The target is the ATP synthase epsilon chain from Clostridiaceae: MANNIKLSILTPQKTFYVGDVKEIITRTVEGEIGILPNHTDLVAFLTPTETILVEEDGSRKKVFTSTGILNVGESEVSFMCDASEWPDEIDIQRAETAKERAEKRLKTSNNIDVKRAELSLSRALARIKTKND

The starting binder is a nanobody (VHH): QVQLQESGGGLVQPGGSLRLSCAASGDFSRVALVGWYRQAPGHQRELVAVKFRRGIIFYTESVKGRFTISRDNARKMVYLQMNSLKPEDTAVYYCNAVYDSSGRPPDDNNDYWGQGTQVTVSS

Co-folded model of the target and the binder:
Amino acid sequence: MANNIKLSILTPQKTFYVGDVKEIITRTVEGEIGILPNHTDLVAFLTPTETILVEEDGSRKKVFTSTGILNVGESEVSFMCDASEWPDEIDIQRAETAKERAEKRLKTSNNIDVKRAELSLSRALARIKTKND
Amino acid sequence: QVQLQESGGGLVQPGGSLRLSCAASGDFSRVALVGWYRQAPGHQRELVAVKFRRGIIFYTESVKGRFTISRDNARKMVYLQMNSLKPEDTAVYYCNAVYDSSGRPPDDNNDYWGQGTQVTVSS
Repeated sequence: MANNIKLSILTPQKTFYVGDVKEIITRTVEGEIGILPNHTDLVAFLTPTETILVEEDGSRKKVFTSTGILNVGESEVSFMCDASEWPDEIDIQRAETAKERAEKRLKTSNNIDVKRAELSLSRALARIKTKND
Repeated sequence: QVQLQESGGGLVQPGGSLRLSCAASGDFSRVALVGWYRQAPGHQRELVAVKFRRGIIFYTESVKGRFTISRDNARKMVYLQMNSLKPEDTAVYYCNAVYDSSGRPPDDNNDYWGQGTQVTVSS
């Protein structure tokens, strides 16, 4: 019985995580997704979120993952994301400041900058949740 | 611990080929993922290719079809075959090896790097 997922989380600068997990909870443009072993093949776009990794011993690791591409295969999953951060790597003051700036822009903008501000807000909220959760 | 040493870089004309080699010493059996990164002057180091011990391979888009990563566990070697080289491939190339992250504290260092080898593609 195949009981584990071979997971890699890659960023342009390094391999952030490589290992075996039982479950991955993350977020795509289609919404939140839970991935178990033998999940149907899938390619999706990631959105900024707290990603939860459930390891073999049942322990949970929390990681911020940004926009990118999620590839799900047989018992293999890869994240190719723009950034990934452990809770200890997150600067909460910067994340709160980024949240406030994005919220202000959304109140005053009616143009293409709205989408950029929404993404900035999403990243900030995901970082805050990952740090505080 | 694993130590990595690259070789095989050099000066080559556009369209040429080079094979980079990376010799590992130490505990190579624990290496879950091997990779090659590159850094051009004035740029951040960027991913070129990675290979899981069990077969997944990823290449950055600019090198697909031209570069091939491979791993020889018996000889403790990682290779990067580079064909159809372009001036844009000029960089210092670094070998990377990563131990399994499972069960390790998040801030433990589990990746290892060589010192790099220069590849220059110029007419």

The site is built mostly from target strands. It has a hydrophobic patch, including L10, V18 and M80, and charged residues such as K6, D20 and E76. The nanobody meets it with all three CDRs and part of its framework. Numbering is sequential along each chain and follows no antibody scheme. All structures and changes in binding described here are predictions, not measurements.

## Variant 1: S101V

Binder S101, in CDR3, packs on target Y17 and hydrogen-bonds to the backbone of target V18 through both its main chain and its hydroxyl. With valine here, the modelled interface deteriorates. The main-chain bond to V18 survives, but the hydroxyl bond, the Y17 packing and a backbone bond to target K61 are gone. Valine apparently offers nothing in exchange, and the starting design stays.

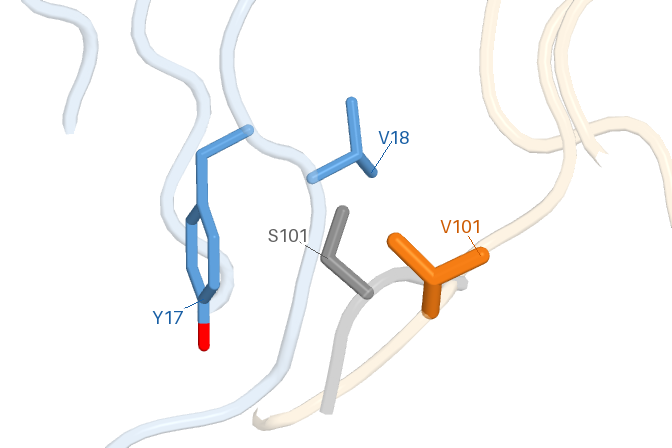
S101V near target Y17 and V18, with the old side chain in gray, the new one in orange and target residues in blue. Each close-up shows one of several predicted models, with close polar atoms joined by dashes; some don't hold up in repeat predictions, and the text doesn't count them.

## Variant 2: V98I

Binder V98, in CDR3, rests against target T15 and V18. Isoleucine adds just one carbon, yet the modelled interface deteriorates sharply, and the binder can no longer be placed with confidence. The valine may already fill the available space. It is retained.

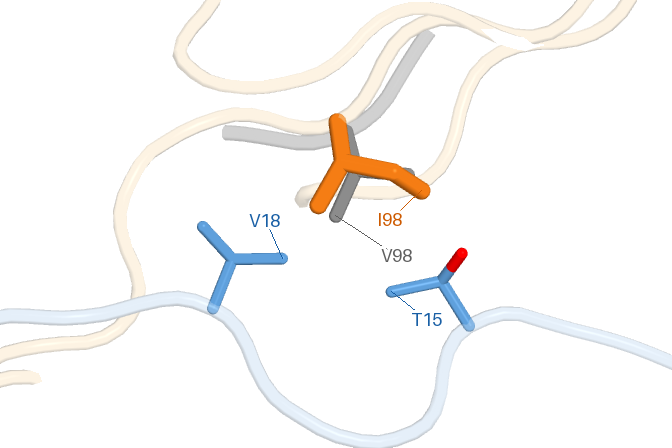
V98I beside target T15 and V18.

## Variant 3: G55R

Binder G55, in CDR2, makes no lasting contact with the target. Arginine improves the modelled interface, and this variant becomes the best design so far. R55 forms a salt bridge with target E76, while binder V50 gains packing on target L10 and binder F52 on target K6 and L7. A few contacts elsewhere lapse. The benefit probably comes from supplying a side chain that can reach the acidic edge of the site.

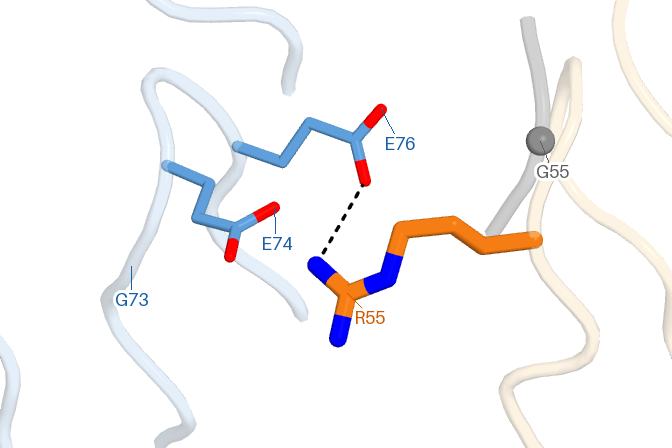
G55R with target G73, E74 and E76.

## Variant 4: S101F

Binder S101 still touches target Y17 and bonds to the V18 backbone. Phenylalanine leaves the modelled interface about the same and is not adopted. The main-chain bond persists, and the ring packs on target F16, Y17 and V18. This broader packing may make up for the lost hydroxyl, as valine could not.

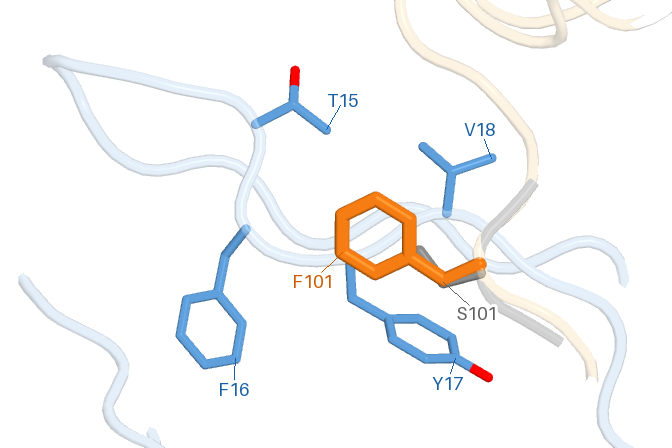
S101F alongside target T15, F16, Y17 and V18.

## Variant 5: D100R

Binder D100, in CDR3, lies near target D20, bringing like charges together. Reversing the charge with arginine has no clear effect on the modelled interface. R100 only grazes target V18 and forms no salt bridge with D20, while binder S102 and R104 lose hydrogen bonds to the target. Any relief from repulsion seems to be offset, and the change is set aside.

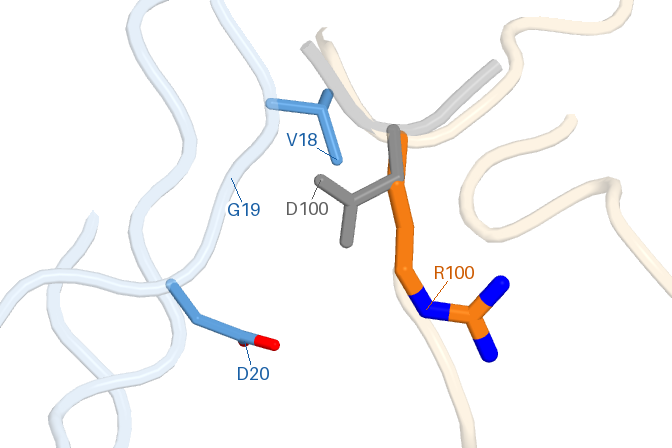
D100R near target V18, G19 and D20.

## Variant 6: L33W

Binder L33, in CDR1, packs on target T15 and V18, the same residues that binder V98 touches. The modelled interface deteriorates severely with tryptophan, and no reliable binding arrangement emerges. The large, rigid indole probably cannot fit where leucine does, so leucine stays.

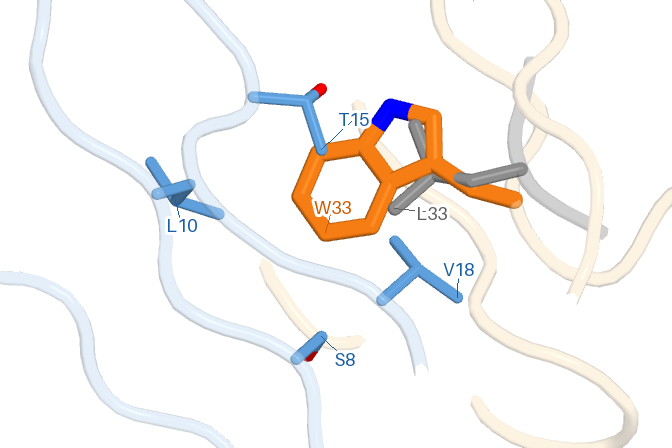
L33W with target S8, L10, T15 and V18.

## Variant 7: A32G

Binder A32, in CDR1, only brushes target V18 in the best design so far. Removing its methyl group causes a large deterioration in the modelled interface, leaving the binder's position uncertain. So light a contact does not explain the loss; glycine may loosen the loop that presents L33. Alanine is kept.

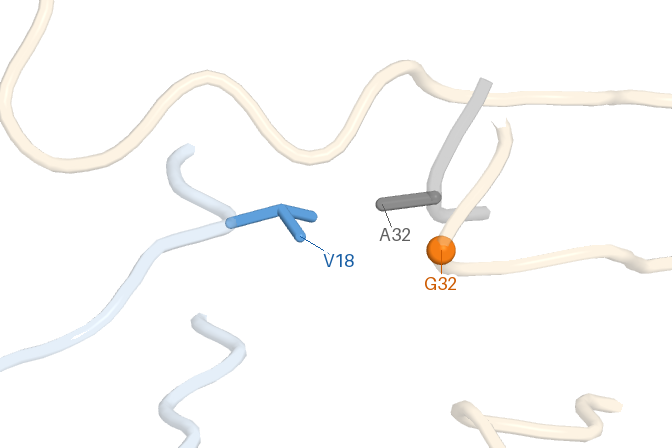
A32G next to target V18.

## Variant 8: R55H

Binder R55 forms a salt bridge with target E76. With histidine in its place, the modelled interface holds steady. H55 packs on E76, and binder I56 regains its own contact with that residue. The salt bridge therefore seems dispensable, provided a side chain still engages this edge. Arginine remains in the design.

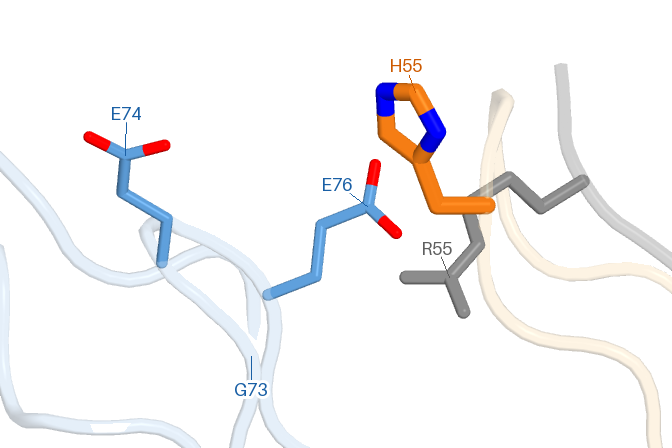
R55H facing target G73, E74 and E76.

## Variant 9: D100A

Binder D100 still sits close to the like charge of target D20. Alanine improves the modelled interface, making G55R+D100A the best design so far. A100 packs on target V18, and binder L33 and L47 gain packing on target L10 and M80, respectively. Arginine also removed the negative charge and cost the same S102 and R104 bonds, but brought no gain. The likely advantage is thus a small nonpolar side chain that both ends the repulsion and fits against V18.

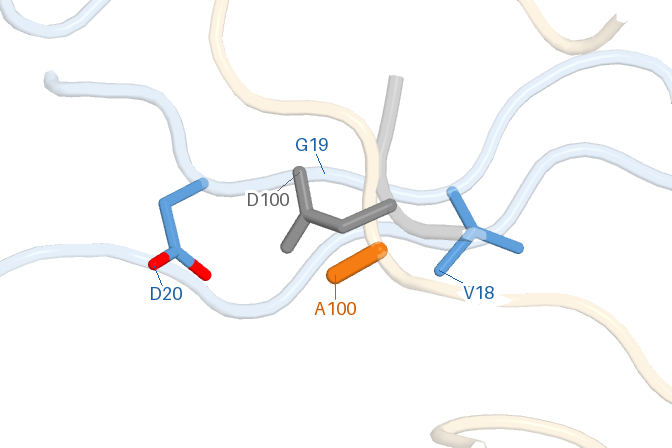
D100A near target V18, G19 and D20.

## Variant 10: S101G

Binder S101 now holds the target only by its main-chain bond to V18. Glycine makes little difference to the modelled interface and is not carried forward. The bond remains, binder residues 102 to 104 pick up contacts, and binder Y37 loses a bond to target T15. In this background the serine side chain appears to contribute little.

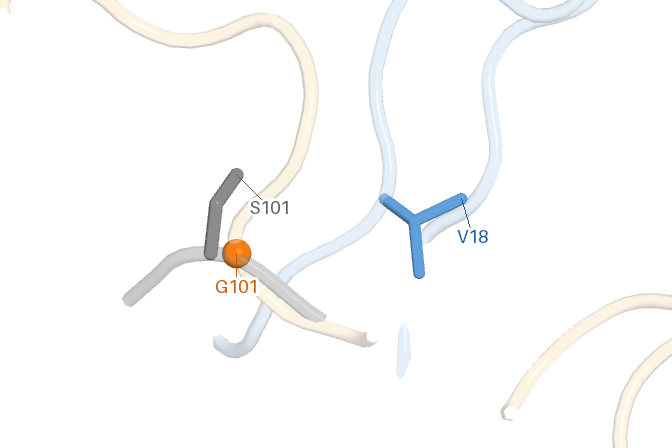
S101G beside target V18.

## Variant 11: R53G

Binder R53, in CDR2, packs on target K6 and E76 and forms a salt bridge with target D20, although it shares the positive charge of K6. The modelled interface deteriorates when it becomes glycine. Only a faint contact with E76 is left. The packing and salt bridge presumably outweigh the repulsion, and glycine may also slacken the loop. R53 is retained.

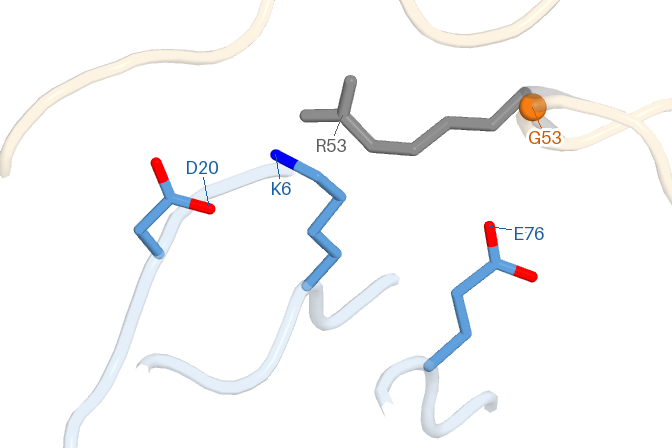
R53G among target K6, D20 and E76.

## Variant 12: S102K

Binder S102, in CDR3, has no steady partner on the target. Lysine leaves the modelled interface essentially unchanged and is not kept. K102 merely skims target E55 without forming a salt bridge. A flexible charged side chain may gain little from nearby acids if it remains in solvent.

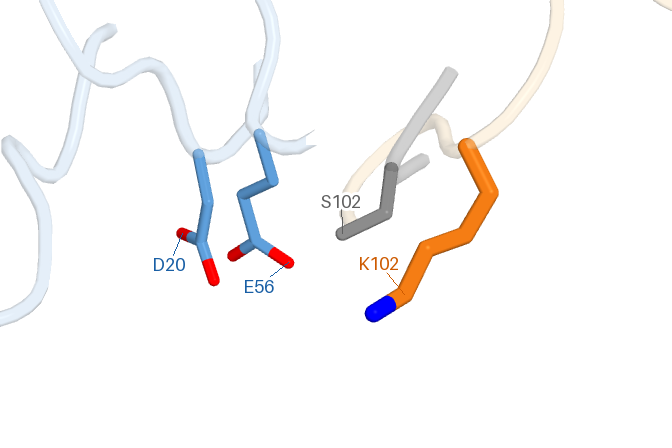
S102K with target D20 and E56.

## Variant 13: F58E

Binder F58, in CDR2, packs on target M80. On replacing the ring with glutamate, the modelled interface improves, and G55R+F58E+D100A becomes the best design so far. E58 packs on target L10 and M80 and hydrogen-bonds to target N71 and S78. Binder R54 gains a backbone bond to target E76, and binder R55 a salt bridge with target E74. Glutamate probably suits this boundary because its methylene groups can cover nonpolar surface while its carboxylate reaches polar partners that phenylalanine cannot bond to.

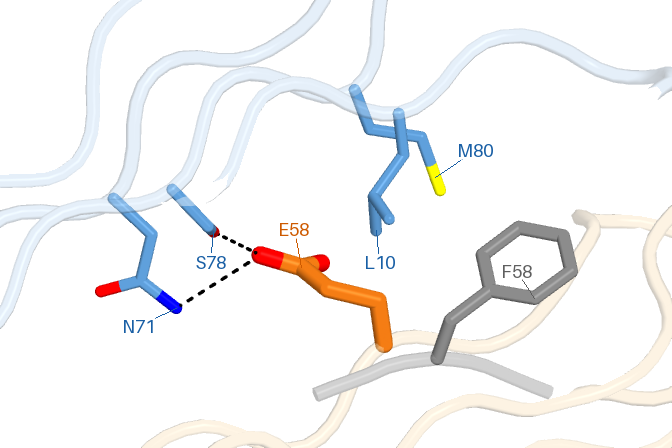
F58E with target L10, N71, S78 and M80.

## Variant 14: V50M

Binder V50, in CDR2, packs on target L10. Lengthening it to methionine makes the modelled interface deteriorate. M50 still touches L10, but binder F52 trades target K6 and L7 for L10 and S78, and binder E58 loses its L10 contact. The longer side chain seems to displace well-seated neighbours, so valine stays.

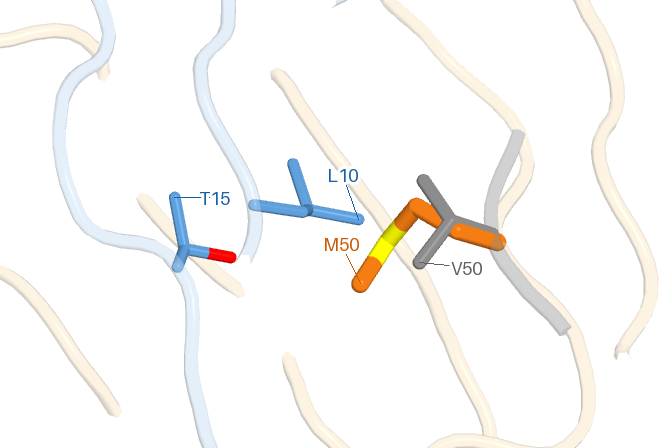
V50M against target L10 and T15.

## Variant 15: S101V

Binder S101 contacts target V18 through its main chain alone. This time valine produces no clear change in the modelled interface, and it is not adopted. The main-chain bond is preserved. In the starting design the same change removed a hydroxyl bond and Y17 packing; these are now already absent, which may be why it costs nothing.

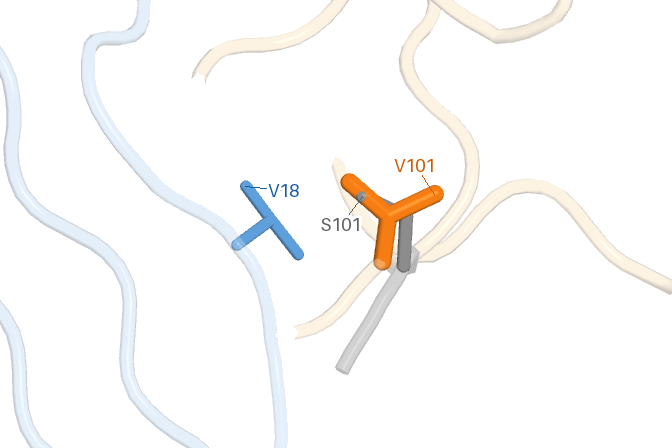
S101V next to target V18.

## Variant 16: S101F

Phenylalanine again replaces binder S101, whose only contact is the main-chain bond to target V18. The modelled interface neither improves nor deteriorates appreciably, so serine remains. F101 keeps the bond and adds packing on target Y17, a reminder that an added contact need not strengthen predicted binding.

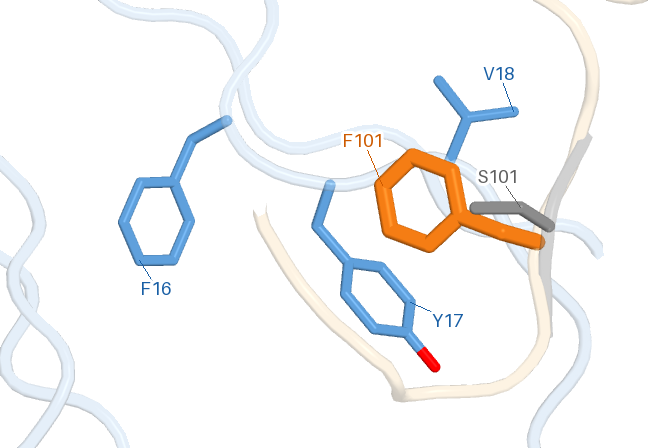
S101F alongside target F16, Y17 and V18.

## Variant 17: S102R

Binder S102 now lightly touches target V18, D20 and E55. With arginine the modelled interface is much as before, and the change is dropped. Like lysine, R102 only brushes E55 and forms no salt bridge. This position seems poorly placed to exploit the nearby acids.

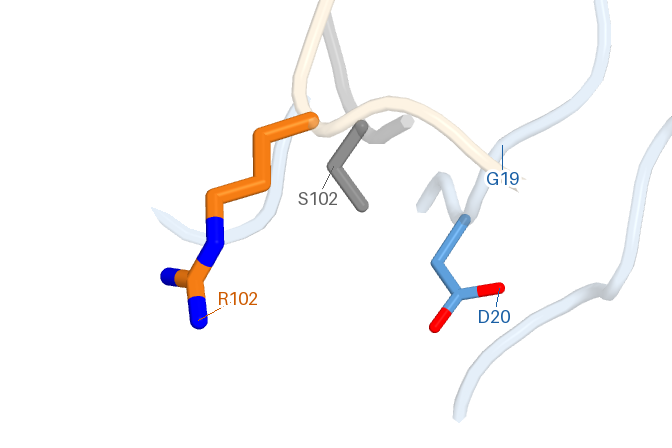
S102R near target G19 and D20.

## Variant 18: F52M

Binder F52, in CDR2, lies across target K6, L7 and S8. Methionine gives a comparable modelled interface and is not carried forward. M52 covers the same residues and reaches target E76, while binder R53 moves off target K6. The position appears to need a sizeable nonpolar side chain, though not necessarily an aromatic one.

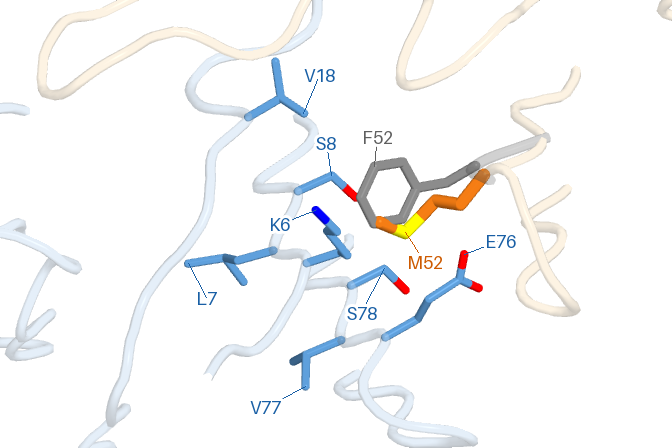
F52M with target K6, L7, S8, V18, E76, V77 and S78.

## The resulting design

The best design overall is G55R+F58E+D100A. Its modelled interface is greatly improved over the start and is predicted with confidence.

Its sequence is: QVQLQESGGGLVQPGGSLRLSCAASGDFSRVALVGWYRQAPGHQRELVAVKFRRRIIEYTESVKGRFTISRDNARKMVYLQMNSLKPEDTAVYYCNAVYASSGRPPDDNNDYWGQGTQVTVSS

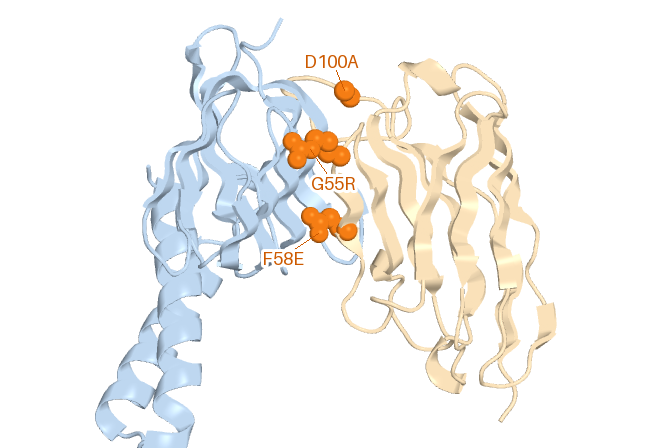
The final complex, with the target in pale blue, the binder in pale orange and the side chains that differ from the start as orange spheres.

## What this target wants from a binder

The predictions favor closely fitted aliphatic side chains on the central strands: binder L33 and V98 against target V18, and binder V50 against target L10. Enlarging any of them was unfavorable, as was turning A32 into glycine. Binder 100, near target V18 and D20, does best with a small, uncharged side chain.

In CDR2, the predictions favor a large nonpolar residue at 52, arginine rather than glycine at 53, and arginine or histidine at 55, facing the acidic edge around target E74 and E76. At 58 they favor glutamate, which combines packing on target L10 and M80 with hydrogen bonds to target N71 and S78.

Main-chain bonds from binder L47 to target P12 and from binder 101 to target V18 are present in both the starting and final models. In the later designs, the side chains at 101 and 102 tolerate substitution but offer no predicted gain. The main things to avoid are extra bulk in the packed centre, glycine at 32 or 53, and an acidic residue at 100.